# Nanobody mutations against a Nocardia macro domain-containing protein

Target, a macro domain-containing protein from Nocardia (possibly a single domain of it): MAYRAEETGQRGVLQSCYRRCLEVADELGALSLAVPAIATGTYGFPSDQAAGIAIATIRSTPTSVRRIRIVAFDEPTHTALANALNKAESSETRLG

Starting binder, a 121-residue nanobody: EVQLVESGGGTVQPGGSLRLSCEVSGTISSIFAQGWDRQAPGKQRELVATISRDGKIDYADSVKGRFAISRDKDKNTVYLEMNNLKPEDTAVYYCDVVLYYPRHRIFEFSWGQGTQVTVSS

Folding the sequences together gives this model.
């Protein structure tokens, strides 16, 4: 992540959305969760960056949720999620 | 739906080796990728190794050259060979599986209960 408050704010908002879903699921005692791939096809946010943030947030957030489903409503979102899922090492989509 | 059973954790001295296993059962035809994550006390969970359905492998930088992921397709079992273990490798290790359901474009993450690996002198 190389840029100013606007881009950082958008990333932070997106990270917070996924983190809050997991936090609420934990508070409710839910062991499974389904979420849409947020920001896909809207507002010009790049699908690969949005997918990376989703995957990194889900993988790094402590939670008791054991199953998480992400719905990709279109092919660019599916491709972006698939690519993000195959990365194990240093990712610019890491939280933080 | 799949079920995950991890095994192989334990306590070893620095420089030692362990082999983790994860048996996956259930609807295995939907498997997109399998892997291992770890979480050390007070730290975020991190993806350590992944192997895709077509055999593509990736590792976290911290474990490259020391850890090896492999899969026995006949048993639907994924292994993590951990060599030259260091105190910083101490963590709970989770098997993960990612399923893909193409009809609805759904990716599903599932994690096991975890197995403890402790590296101490």
């Amino acid at each position: 992540m190389a840029y100013r408050a606007e881009e950082t704010g958008q990333r932070g908002v997106l990270q917070s959305c996924y983190r809050r879903c997991l936090e609420v699921a934990d508070e409710l005692g839910a062991l499974s969760l389904a979420v849409p791939a947020i920001a896909t096809g809207t507002y010009g946010f790049p699908s690969d960056q949005a997918a990376g943030i989703a995957i990194a947030t889900i993988r790094s957030t402590p939670t008791s949720v054991r199953r998480i489903r992400i719905v990709a409503f279109d092919e660019p979102t599916h491709t972006a999620l698939a690519n993000a899922l195959n990365k194990a090492e240093s990712s610019e989509t890491r939280l933080g | 739906e799949v079920q995950l059973v991890e095994s192989g954790g334990g306590t070893v001295q620095p420089g030692g080796s362990l082999r983790l296993s994860c048996e996956v059962s259930g609807t295995i035809s939907s498997i997109f990728a399998q892997g291992w994550d770890r979480q050390a006390p007070g730290k975020q969970r991190e993806l350590v190794a992944t192997i895709s359905r077509d055999g593509k492998i990736d590792y976290a930088d911290s474990v490259k050259g020391r850890f090896a992921i492999s899969r026995d397709k006949d048993k639907n079992t994924v292994y993590l060979e951990m060599n030259n273990l260091k105190p910083e490798d101490t963590a709970v290790y989770y098997c993960d599986v990612v399923l893909y359901y193409p009809r609805h474009r759904i990716f599903e993450f599932s994690w096991g209960q975890g197995t403890q690996v402790t590296v101490s002198s």

The site comprised the target's strand around Arg67 to Ala72, the helices bearing Ile55 to Ser60 and Glu75 to Glu89, and adjoining loops. The binder's CDR3 paired with the strand through backbone hydrogen bonds, while CDR1, CDR2 and framework residues met the surrounding surface. Numbering is sequential along each chain and follows no antibody scheme. All structures and outcomes were computed, and none was measured.

## Trial 1: Ile106Thr

If Ile106Thr was introduced into the binder, predicted binding stayed about the same. In CDR3, Ile106 had lain against target Arg69 and Val71. The smaller, polar threonine kept only Arg69, suggesting that the Val71 contact was dispensable. The starting design remained the running best.

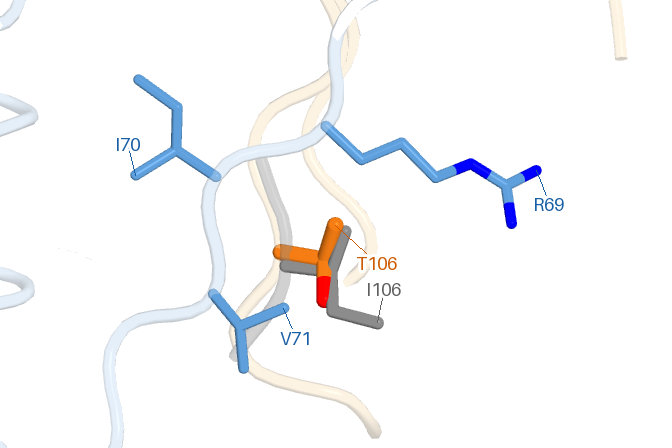
Ile106Thr beside target Arg69 and Val71, with the old side chain gray, the new one orange and target residues blue. Dashes in these pictures mark polar contacts in a single prediction; the text follows the consensus of the predictions, so the two can differ.

## Trial 2: Glu108Arg

In the Glu108Arg variant, predicted recognition of the target was poorer. CDR3 Glu108 had formed salt bridges with target Arg67 and Arg69. Arginine put a positive charge beside both, probably turning attraction into repulsion. Glu108 was retained.

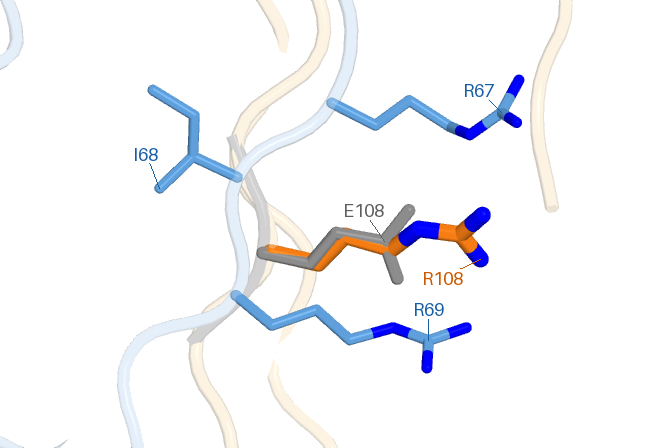
Glu108Arg with target Arg67, Ile68 and Arg69.

## Trial 3: Ser52Pro, Tyr59Arg and Ile106Leu

Together, Ser52Pro, Tyr59Arg and Ile106Leu seemed inconsequential for predicted binding. In CDR2, Pro52 settled against target Asn86, which serine had only grazed, and Arg59 lost tyrosine's faint contact with target Ala88 and Glu89. Leu106, like threonine, kept target Arg69 but not Val71. None was carried forward.

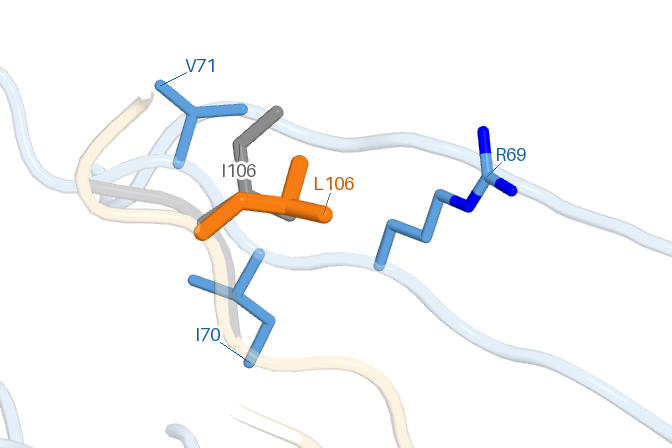
Ile106Leu with target Arg69, Ile70 and Val71.

## Trial 4: Phe107Leu

Bearing Phe107Leu, the binder was predicted to bind more strongly. CDR3 Phe107 had contacted target His78, Leu81, Ala82 and Leu85. Leucine kept Leu81, Leu85 and the backbone hydrogen bond to target Ile70. Elsewhere, binder Tyr100 reached target Ala82, binder Gln39 met target Pro62, and binder Asp58 left target Ala88. A smaller aliphatic side chain may have let the loop seat better on this hydrophobic patch. This became the running best.

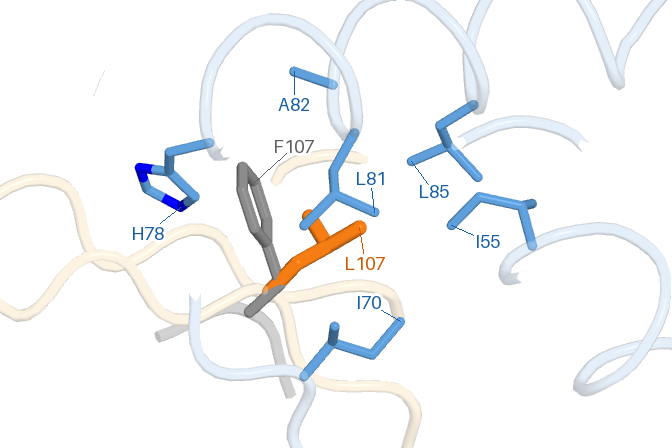
Phe107Leu among target Ile70, His78, Leu81, Ala82 and Leu85.

## Trial 5: Thr50Ile, Asp58Ser and Pro102Val

When Thr50Ile, Asp58Ser and Pro102Val were introduced, modelled binding changed little. In CDR2, Ile50 made fuller contact with target Glu89 than threonine had. Asp58 had touched Glu89 and hydrogen-bonded to the target Ser90 backbone, whereas serine bonded to the Glu89 backbone. CDR3 Val102, like proline, stayed peripheral. The set was not kept.

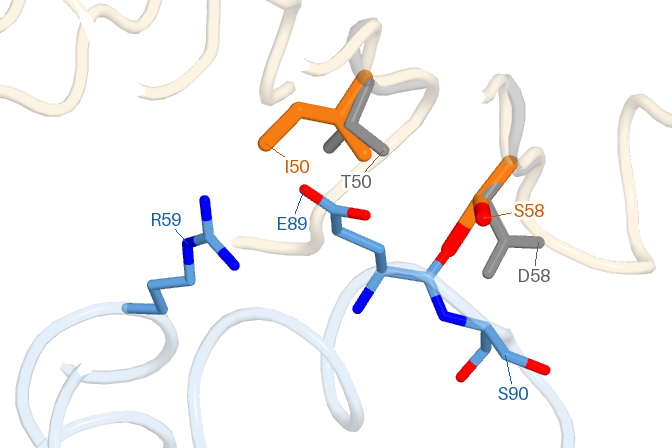
Asp58Ser and Thr50Ile with target Arg59, Glu89 and Ser90.

## Trial 6: Asp58Asn

In the Asp58Asn variant, predicted recognition was intact. Asparagine traded the bond to the target Ser90 backbone for one to target Glu89 and lay against both residues. Removing a negative charge beside a glutamate brought no evident gain by itself, and the running best stood.

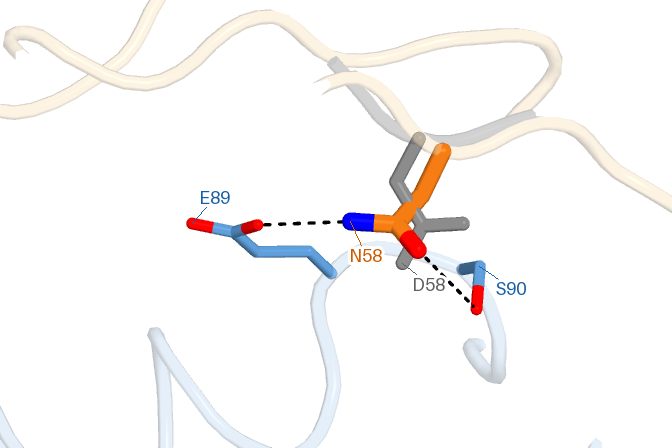
Asp58Asn with target Glu89 and Ser90.

## Trial 7: Asp58Glu, Arg105Asn and Ile106Arg

Placed in the running best, Asp58Glu, Arg105Asn and Ile106Arg appeared highly unfavorable to predicted binding. Glu58 lost aspartate's contacts and only brushed target Ser90. CDR3 Asn105 kept its backbone bond to target Ala72 but lost arginine's salt bridge to Glu75 and its packing on Ala72, Asp74 and His78. Arg106 brought like charge near target Arg69. Lost packing and repulsion may both have contributed, and the set was discarded.

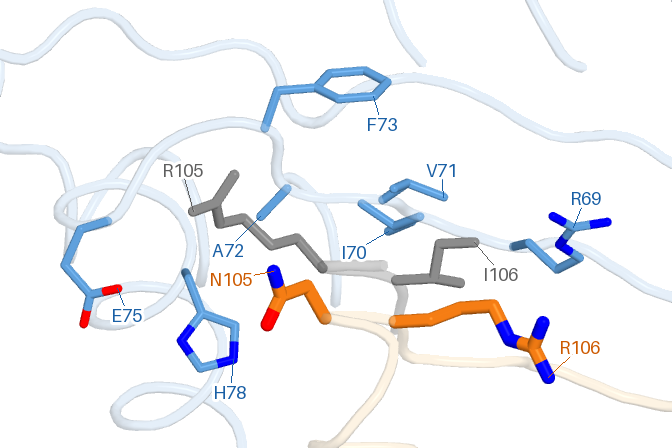
Arg105Asn and Ile106Arg with target Arg69, Val71, Ala72, Glu75 and His78.

## Trial 8: Ile106Tyr

With Ile106Tyr, the binder was expected to bind less strongly. Tyrosine kept target Arg69 and added Val71, but the backbone hydrogen bond from Ile106 to target His78 disappeared. Since threonine had been tolerated, the bulky ring may have displaced the loop. Ile106 was retained.

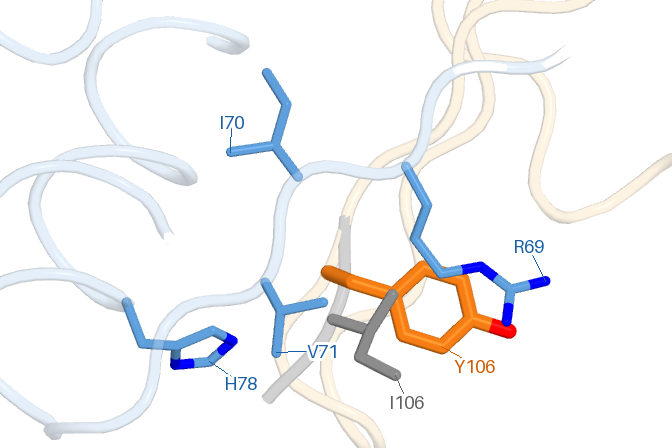
Ile106Tyr with target Arg69, Val71 and His78.

## Trial 9: Phe32Arg, Leu107Phe and Phe109Arg

If Phe32Arg, Leu107Phe and Phe109Arg were introduced, predicted binding weakened greatly. CDR1 Arg32 lost phenylalanine's hold on target Leu85 and Asn86, and Phe107 restored the less favored ring and its former contacts. CDR3 Arg109 gave up target Ile55, Ile58 and Leu85 and sat near the like-charged Arg59, although its backbone bond to Ile68 survived. Stripping hydrophobic cover was a likely cause, but no mutation could be singled out. None was kept.

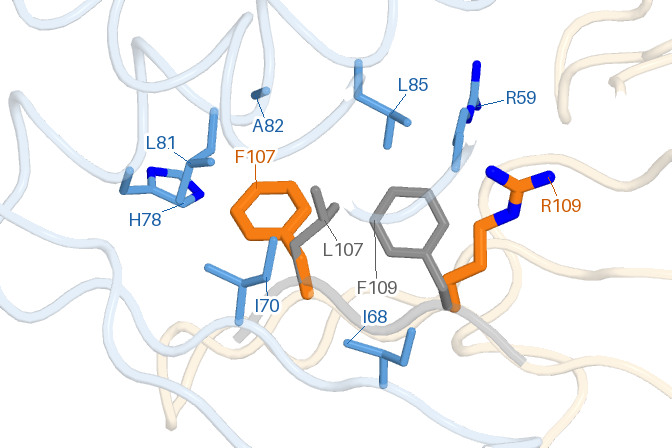
Leu107Phe and Phe109Arg with target Arg59, Ile68, Ile70, Leu81 and Leu85.

## Trial 10: Asp58Gly, Tyr100Arg and Ser110Gly

In the variant with Asp58Gly, Tyr100Arg and Ser110Gly, computed recognition was essentially preserved. Gly58 relinquished target Glu89 and Ser90. CDR3 Arg100 lost tyrosine's hydrogen bond to target His78 but still covered His78 and Ala82, perhaps with its long aliphatic stem. Gly110, like serine, only skimmed target Arg66 and Arg67. The running best was unchanged.

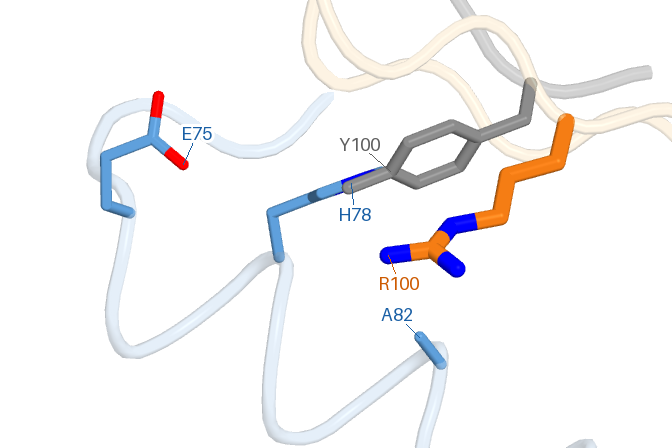
Tyr100Arg with target Glu75, His78 and Ala82.

## Trial 11: Arg105Leu

On its own, Arg105Leu seemed to make little difference to predicted binding. Leucine lost the salt bridge to target Glu75 but kept the backbone bond to Ala72 and lay across Ala72, Asp74, Glu75 and His78. Covering this surface apparently served as well as pairing charges. The mutation was not adopted here.

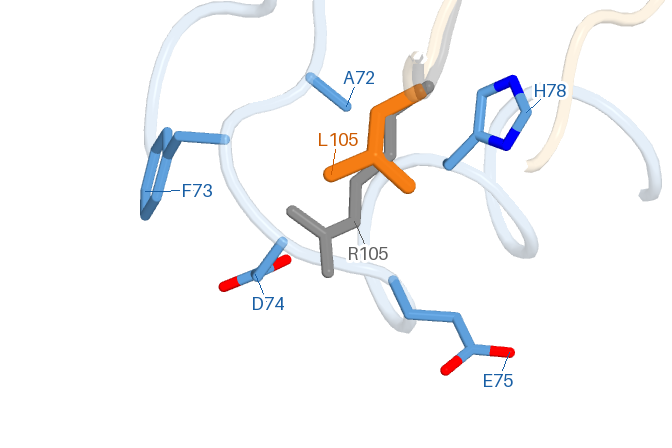
Arg105Leu with target Ala72, Asp74, Glu75 and His78.

## Trial 12: Phe32Leu, Ile106Leu and Leu107Ile

Bearing Phe32Leu, Ile106Leu and Leu107Ile, the binder had about the same predicted affinity. Leu32 kept target Leu85 and exchanged Asn86 for Ala82. Leu106 added target Val71 while preserving the backbone bond to His78. Ile107 kept target Leu81 and shifted from Leu85 to His78 and Ala82. These hydrophobic exchanges appeared tolerable but were not carried forward.

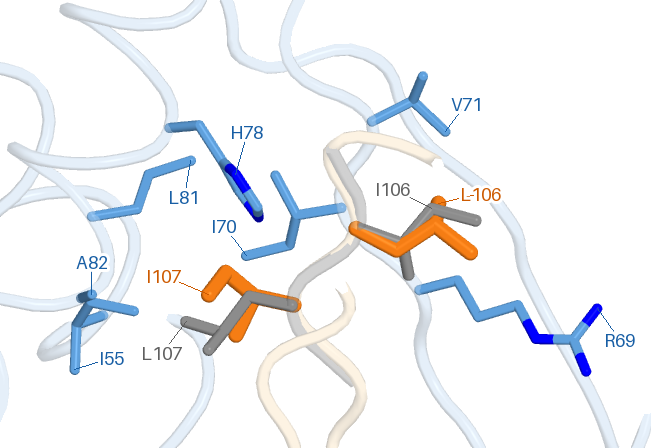
Leu107Ile and Ile106Leu with target Arg69, Val71, His78, Leu81 and Ala82.

## Trial 13: Tyr100Ile, Ile106Ser and Glu108Trp

When Tyr100Ile, Ile106Ser and Glu108Trp were introduced, modelled binding fell sharply. The shorter Ile100 hardly reached target His78 and Ala82. Ser106 gained a hydrogen bond to target Arg69 but lost the backbone bond to His78. Trp108 lay against target Arg67 and Arg69 without glutamate's salt bridge to Arg69. Any of these losses may have mattered, and the set was dropped.

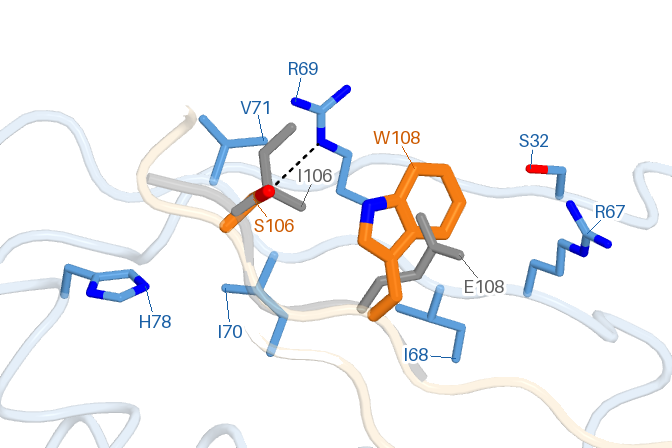
Ile106Ser and Glu108Trp with target Arg67, Arg69, Val71 and His78.

## Trial 14: Thr50Lys, Asp58Ser and Glu108Met

In the variant with Thr50Lys, Asp58Ser and Glu108Met, predicted recognition was poorer. Lys50 turned a marginal contact with target Glu89 into a salt bridge, while Ser58 made no lasting contact. Met108 still touched target Arg69 but lost the salt bridge and the Arg67 contact. Although not isolated here, losing Glu108 again accompanied a decline. None was kept.

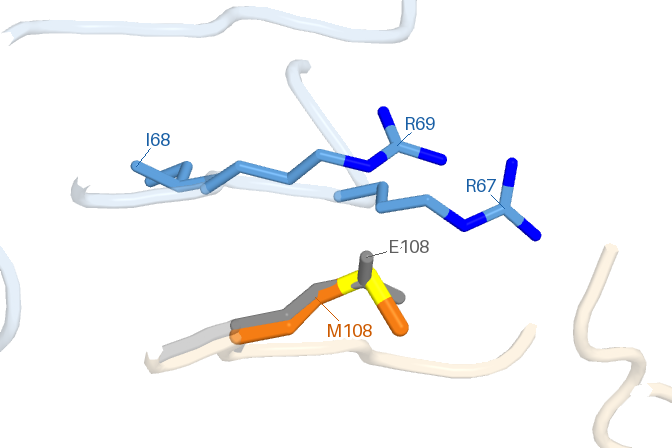
Glu108Met with target Arg67, Ile68 and Arg69.

## Trial 15: Ala33Ser, Asp58Asn and Pro102Ser

Ala33Ser, Asp58Asn and Pro102Ser together appeared favorable to predicted binding. CDR1 Ser33 hydrogen-bonded to target Glu89, which alanine had scarcely touched. Asn58 bonded to the Glu89 backbone in place of Ser90's. Ser102 stayed peripheral, while binder Tyr100 gained a bond to the target His78 backbone. Because Asp58Asn alone had been neutral, the gain probably needed one or both serines. All three entered the running best.

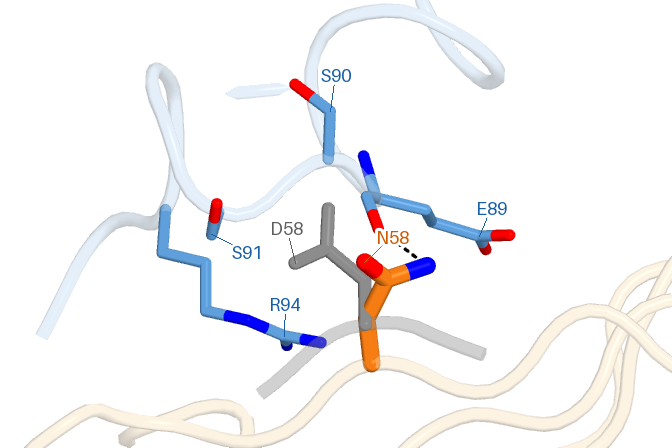
Asp58Asn with target Glu89, Ser90 and Ser91.

## Trial 16: Lys56Arg, Leu99Lys and Arg105Leu

With Lys56Arg, Leu99Lys and Arg105Leu, the binder was predicted to bind more strongly. CDR2 Arg56 grazed target Asn86, where lysine had made no stable contact, and CDR3 position 99 had none before or after. Leu105 preserved arginine's packing but lost its salt bridge to target Glu75 and its bond to the Phe73 backbone. The contacts did not explain the gain, and Arg105Leu alone had been neutral earlier. All three were kept.

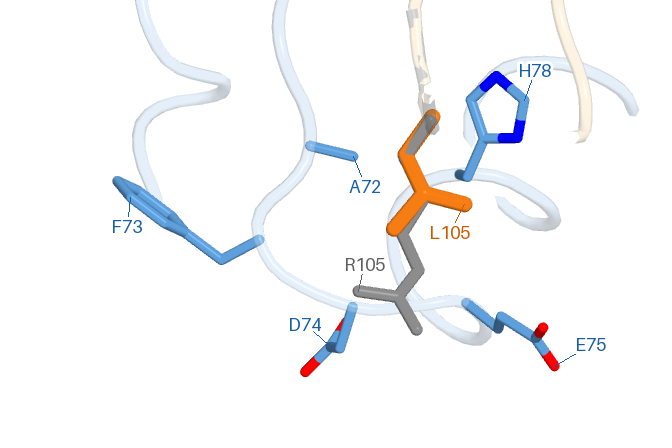
Arg105Leu with target Ala72, Phe73, Asp74, Glu75 and His78.

## The final design

The best design overall carried Ala33Ser, Lys56Arg, Asp58Asn, Leu99Lys, Pro102Ser, Arg105Leu and Phe107Leu. It was predicted to bind far better than the starting design, with a confidently modelled interface.

Final sequence: EVQLVESGGGTVQPGGSLRLSCEVSGTISSIFSQGWDRQAPGKQRELVATISRDGRINYADSVKGRFAISRDKDKNTVYLEMNNLKPEDTAVYYCDVVKYYSRHLILEFSWGQGTQVTVSS

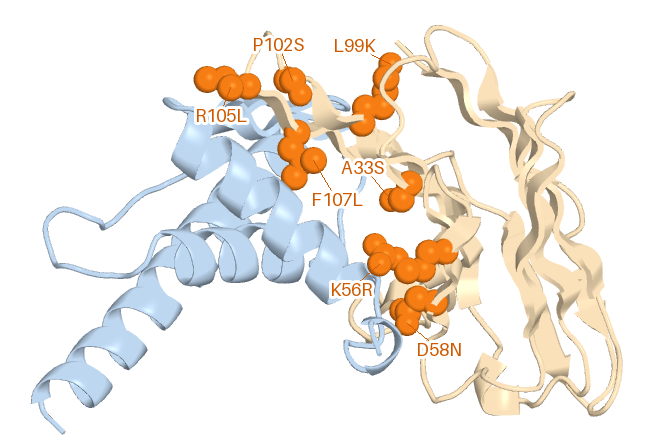
The final complex, with the target pale blue, the binder pale orange and side chains that differ from the start as orange spheres.

## What the target wants from a binder

The predictions favored a binder whose positions 105, 107, 109 and 111 paired through the backbone with target Ala72, Ile70, Ile68 and Arg66, respectively. Along this stretch, they favored leucine over phenylalanine at 107 and glutamate at 108, facing target Arg67 and Arg69. Hydrophobic side chains at 32 and 109 covered target Leu85, with Phe109 also reaching Ile55 and Ile58.

Binder position 105 accepted arginine or leucine, both of which spanned the surface from target Ala72 to His78. Position 106 tolerated isoleucine, leucine or threonine, and position 100 appeared to suit a side chain long enough to reach target His78 and Ala82. Neutral polar residues at 33 and 58 beside target Glu89 belonged to a favored combination, although 58 was permissive.

The clearest choices to avoid, each tested alone, were arginine at 108 and tyrosine at 106. With evidence only from combinations, the predictions also disfavored neutral replacements for Glu108, arginine at 32, 106 or 109, and shorter side chains that lost their packing at 100 or 105.